The surface covered by the binder was made mostly of loops, which presented prolines, a histidine, exposed backbone and both acidic and basic side chains. It belonged to a beta-lactamase hydrolase-like protein from Gammaproteobacteria, and the binder was a three-helix miniprotein of 72 residues.

Target sequence: MKQITPNFYVAEQLTPSHMTSLAEAGIRHLICNRPDHEGEAQTDSAVLKASAEQQGMTFDFLPTAPGQFDAELVKQFAALMAGREGKTLAFCRTGTRSLSLWTLANPEHKSRDVLLSLAEHAGYNMSDLIDRVAQ

Starting binder sequence: QSLSDYSPEELRRLFAKLREYYGLLREAAARGESEEEAREIDRALREAKREVAAAYGVSIEEVEAAYEEFYP

All structures and binding outcomes here were computational estimates, and none was measured. Each step made one or more swaps in the baseline, meaning the best binder up to that point.

Step 1 was R26A in helix 1, where the binder's Arg26 had hydrogen-bonded to the backbone of target Pro63 and lain against Pro63, Thr64 and Ala65. Predicted affinity increased, and the swap entered the baseline. Alanine lost the hydrogen bond but still met target Thr64 and Ala65, suggesting that a small side chain fitted this loop more comfortably than a long, flexible one.

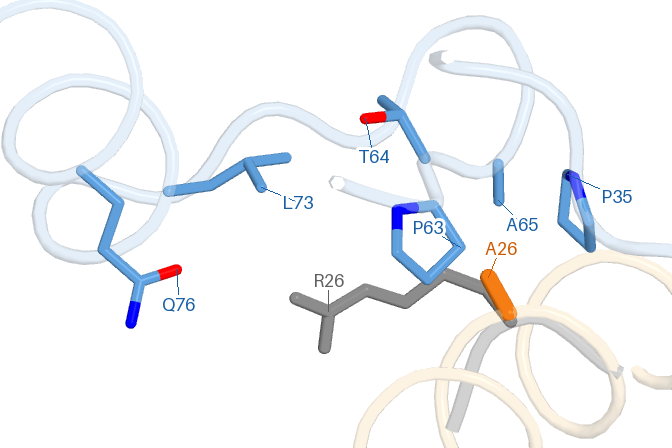
R26A with target Pro63, Thor64 and Ala65, showing the old side chain in gray, the new one in orange and target residues in blue. The close-ups each come from a single predicted structure, whose polar contacts are dashed; some don't hold up in repeat predictions, and the text doesn't count them.

Step 2 made E68D in helix 3. The binder's Glu68 had formed salt bridges with target Arg93 and Arg97, rested against Pro66 and Arg93, and sat near the like-charged Glu38. The swap was expected to hurt and was dropped. Aspartate kept only the bridge to target Arg93, probably because it carries the same charge with less reach.

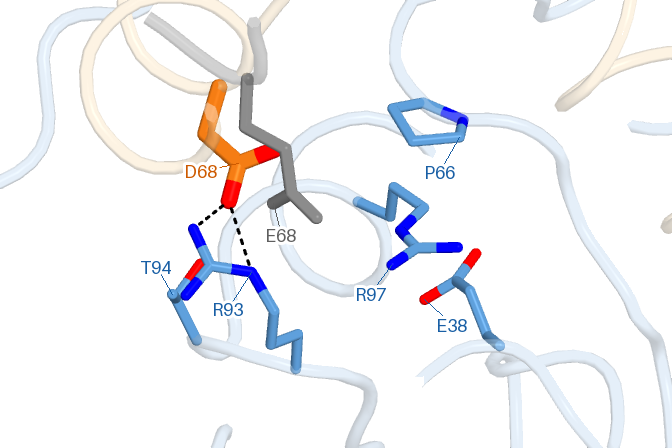
E68D with target Glu38, Pro66, Arg93 and Arg97.

Step 3 combined E27S/D42A/E68R. In the binder, Glu27 had no stable partner, Asp42 leaned on target His37, and Glu68 paired with the target arginines. Predicted affinity decreased sharply, and the baseline stood. No reliable bound structure emerged. Charge reversal at position 68 was a plausible cause, though this step could not separate the swaps.

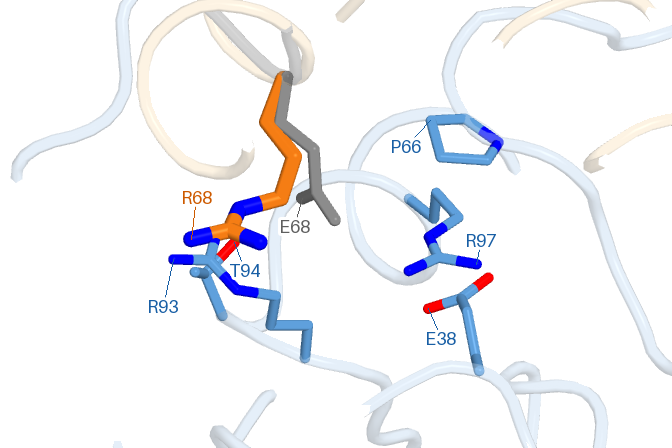
E68R overlaid on the baseline's pose, with target Arg93 and Arg97.

Step 4 tried A65R in helix 3, where alanine had only grazed target Arg93. Predicted affinity held about level, so the swap was not kept. Arginine was just as peripheral. Binder Ala38 gained contact with target His37 while binder Arg46 lost its salt bridge to target Glu40, among other shifts that may have cancelled out.

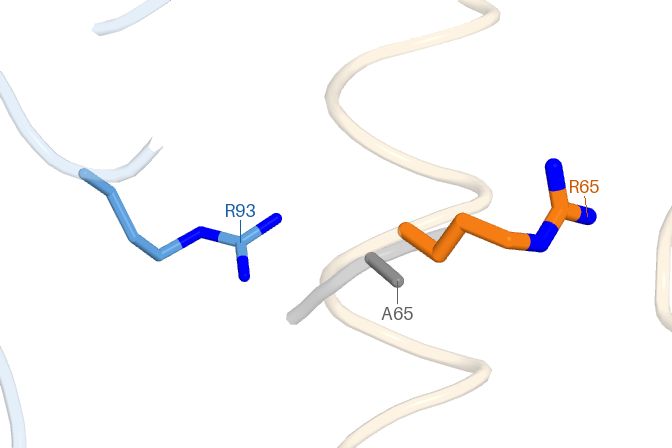
A65R beside target Arg93.

In step 5, A38Q replaced a helix 2 alanine at the fringe of target His37. This was expected to make little difference and was set aside. Glutamine merely brushed target Asp36 and His37, although the neighbouring binder Arg39 settled against His37.

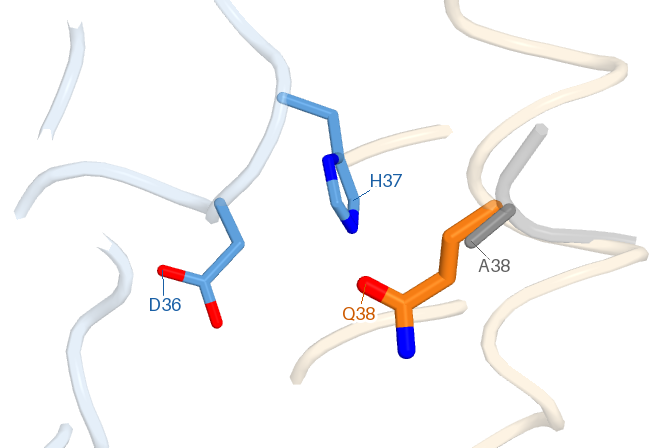
A38Q with target Asp36 and His37.

Step 6, A65Q, revisited the alanine skirting target Arg93. Predicted affinity was essentially unchanged, and the baseline remained. Glutamine hydrogen-bonded to that arginine, but such a bond may gain little when water can serve the same groups.

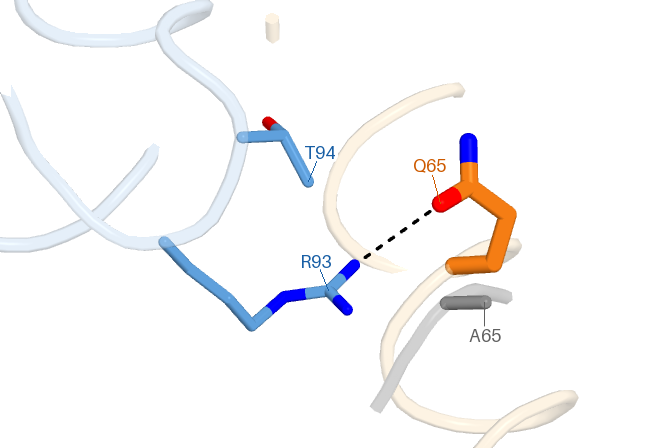
A65Q with target Arg93 and Thr94.

Step 7 applied E68S to the glutamate bridging target Arg93 and Arg97. Serine was expected to reduce affinity greatly and was discarded. It made only faint contact with target Arg93, and the salt bridges were gone. Its deeper decline than aspartate's suggested that charge mattered as well as length.

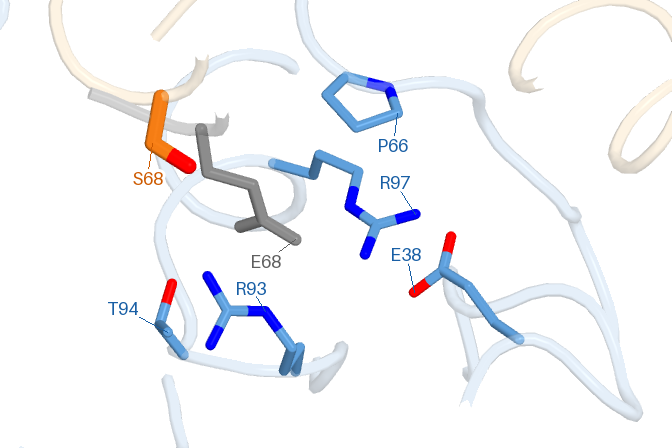
E68S with target Pro66, Arg93 and Arg97.

Step 8 was Y67D, at a helix 3 tyrosine that had rested on target Pro66. A large decrease in predicted affinity ruled it out. The binder could not be placed with confidence. Aromatic rings pack well against proline, and a short, charged aspartate was probably a poor substitute.

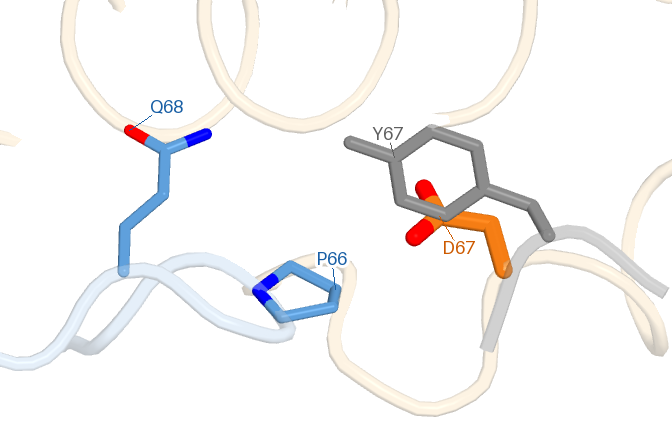
Y67D overlaid on the baseline's pose, with target Pro66 and Gln68.

Step 9 made E68R alone, again replacing the partner of target Arg93 and Arg97. It was expected to hurt badly and was not retained. No dependable pose was found, consistent with repulsion between arginines. This swap was sufficient to account for the decline in step 3, leaving the effects of E27S and D42A unresolved.

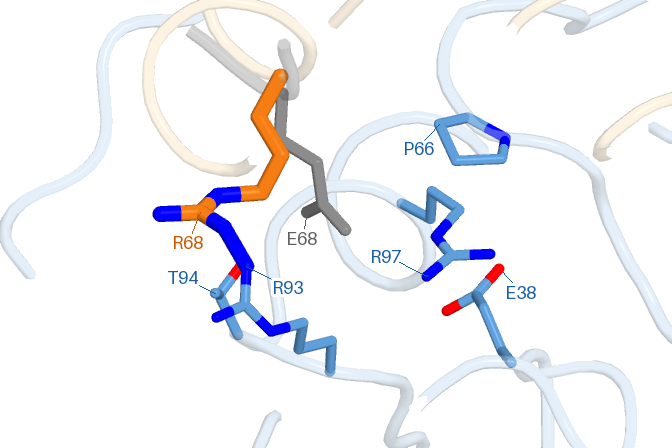
E68R with target Glu38, Arg93 and Arg97.

Step 10 introduced Y71I in the binder's terminal loop, where the tyrosine's backbone had hydrogen-bonded to that of target Gly67. Predicted affinity decreased, so tyrosine stayed. Isoleucine lost the bond and only skimmed target Pro66 and Gly67. Its branching close to the main chain may have disfavoured the necessary backbone shape.

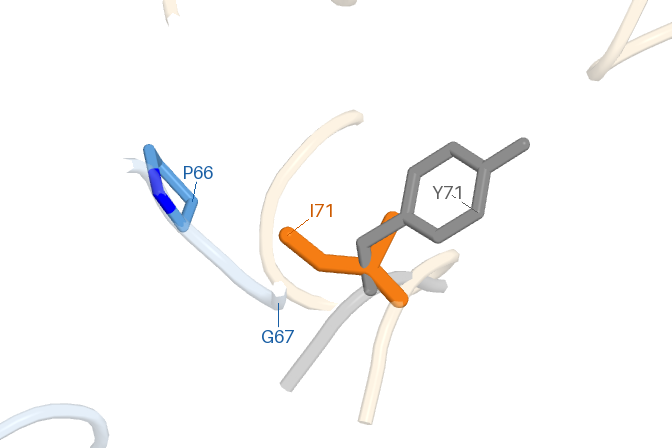
Y71I with target Pro66 and Gly67.

Step 11 grouped K49A/E64V/A65E. Binder Lys49 had hydrogen-bonded to the backbone of target Glu38. Binder Glu64 had lightly touched target Glu38, Gly39 and Arg93, and binder Ala65 the same arginine. Together the swaps were expected neither to help nor to hurt, and none was kept. In the binder, Ala49 had no lasting contact, Val64 packed against target Arg93, and Glu65 stayed marginal. Either the lysine's bond was dispensable or new packing offset its loss.

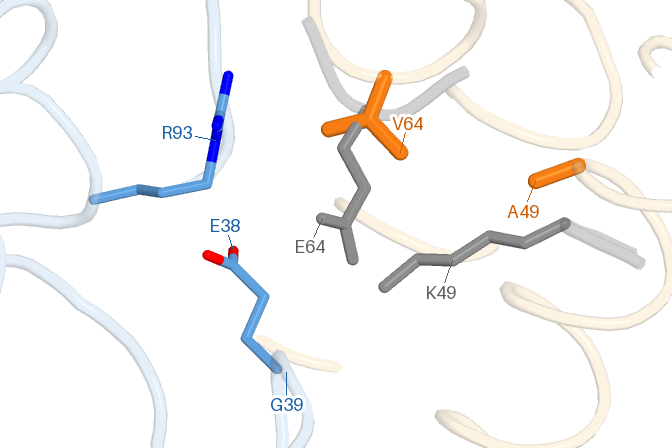
E64V and K49A with target Glu38, Gly39 and Arg93.

Step 12 brought L25A/A29K/L45F. Binder Leu25 had lain against target Pro35 and Glu38, binder Ala29 had nestled among target Pro35, Phe61 and Pro63, and binder Leu45 had just reached target Glu38. Predicted affinity decreased steeply, and the set was rejected. The model gave no trustworthy complex. Lysine may have crowded a nonpolar patch, but losing the leucine at 25 or adding bulk at 45 could also have been responsible.

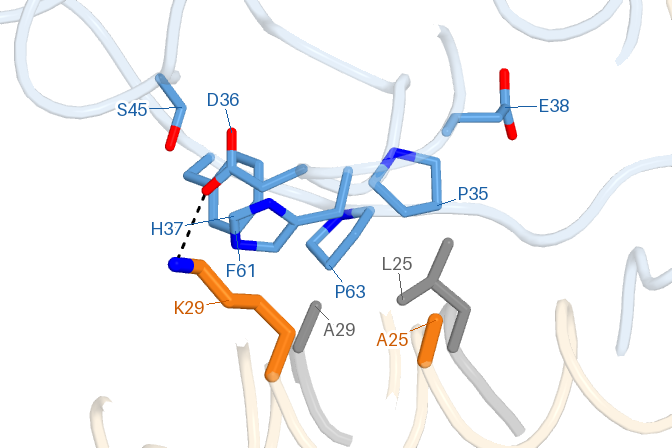
A29K and L25A with target Pro35, Glu38, Phe61 and Pro63.

Step 13, L25H, changed only the leucine that met target Pro35 and Glu38. The swap was expected to enhance affinity and joined the baseline. Histidine preserved that packing and added a hydrogen bond to the backbone of target Asp36, while binder Asp42 gained one to target His37. A ring with polar nitrogens probably suited a loop offering both a proline face and accessible backbone.

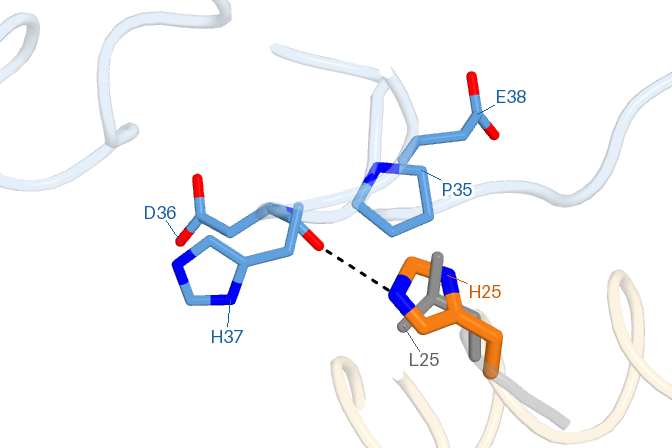
L25H with target Pro35, Asp36, His37 and Glu38.

Step 14 placed G23T in helix 1, where glycine had made glancing contact with target Ala65 and Gln68. Predicted affinity scarcely moved, and glycine was retained. Threonine packed against target Gln68 and hydrogen-bonded to it, but binder Arg19 lost its backbone hydrogen bond with that residue, perhaps an even trade.

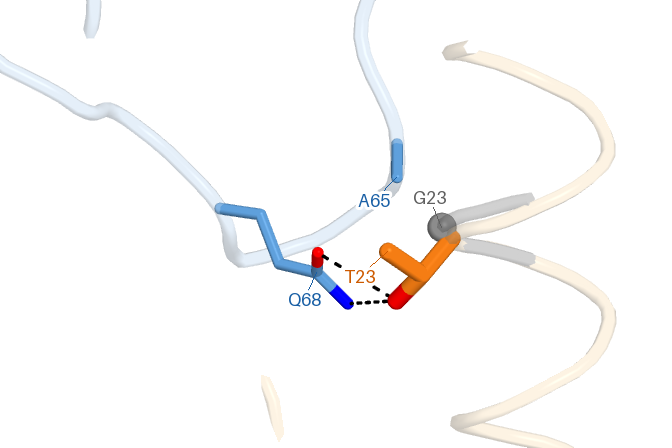
G23T with target Ala65 and Gln68.

Step 15 altered helix 1 with Y22R/H25R/A26Y. Binder Tyr22 had covered target Glu38 and Pro66, binder His25 had engaged target Pro35, Asp36 and Glu38, and binder Ala26 had met target Thr64 and Ala65. The combination was expected to reduce affinity severely, leaving the baseline in place. No convincing binding arrangement was obtained. Crowding and lost ring packing were both plausible, but no single swap could be blamed.

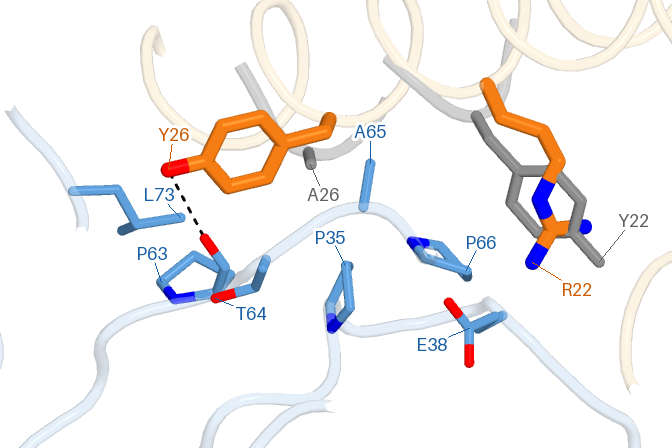
A26Y and Y22R overlaid on the baseline's pose, with target Glu38, Thr64, Ala65 and Pro66.

Step 16 combined A38Q/D42A/A65R. Binder Ala38 had no persistent contact in this baseline, binder Asp42 both touched and hydrogen-bonded to target His37, and binder Ala65 grazed target Arg93. Predicted affinity increased, and all three were carried forward. Binder Ala42 still packed against target His37, while the new Gln38 and Arg65 remained peripheral. Target His37 also gained a hydrogen bond from binder Glu35 and packing from binder Arg39, so helix 2 may have seated better. A38Q and A65R had each been neutral on an earlier baseline, but D42A was never tried alone, so the credit belonged to the set.

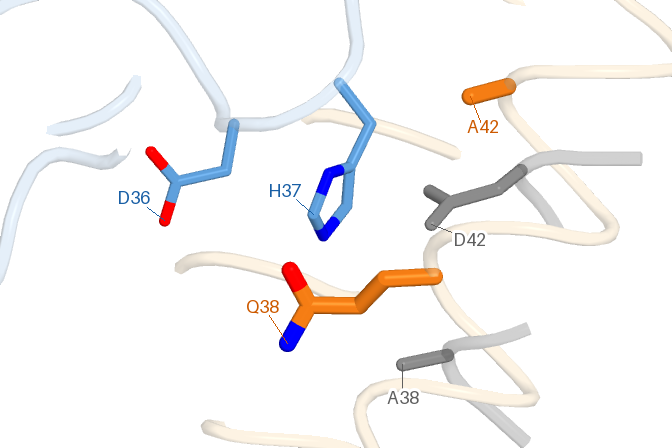
D42A and A38Q with target Asp36 and His37.

The best design overall came from step 16. It carried L25H/R26A/A38Q/D42A/A65R, and its predicted affinity was far above that of the start.

Final binder sequence: QSLSDYSPEELRRLFAKLREYYGLHAEAAARGESEEEQREIARALREAKREVAAAYGVSIEEVERAYEEFYP

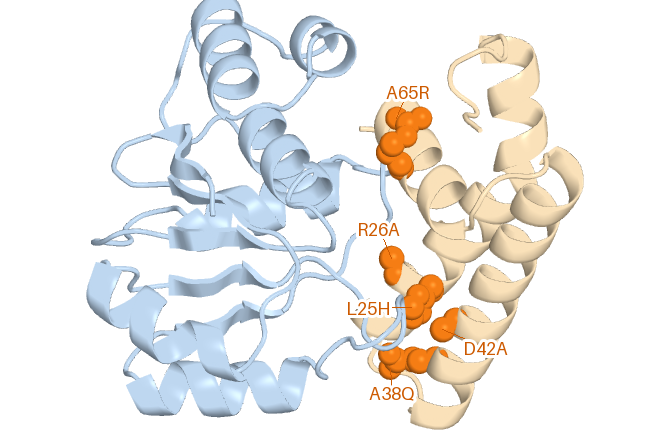
The whole final complex, with the target in pale blue, the binder in pale orange and side chains that differ from the start as orange spheres.

The predictions favoured a binder whose first helix fitted closely against the target's proline-bearing loops. That meant a small side chain at binder position 26 and, at 25, a histidine able to pack and reach the backbone of target Asp36. Binder Tyr22 and Ala29 completed this face, though they were changed only in groups. On helix 2, the preferred arrangement gathered binder Glu35, Arg39 and Ala42 around target His37.

Toward the binder's C-terminus, the predictions favoured tyrosine at 67 against target Pro66, tyrosine at 71 beside target Gly67, and a long acidic side chain at 68. In the final model, that glutamate formed a salt bridge with target Arg93 and hydrogen bonds with target Thr94 and Thr96. Single polar swaps at binder positions 23, 38 and 65 offered little. The changes to avoid, on these predictions, were shortening, neutralizing or reversing the acid at 68, trading away the rings at 67 and 71, and probably forcing bulky or positively charged side chains onto the close-fitting face of helix 1.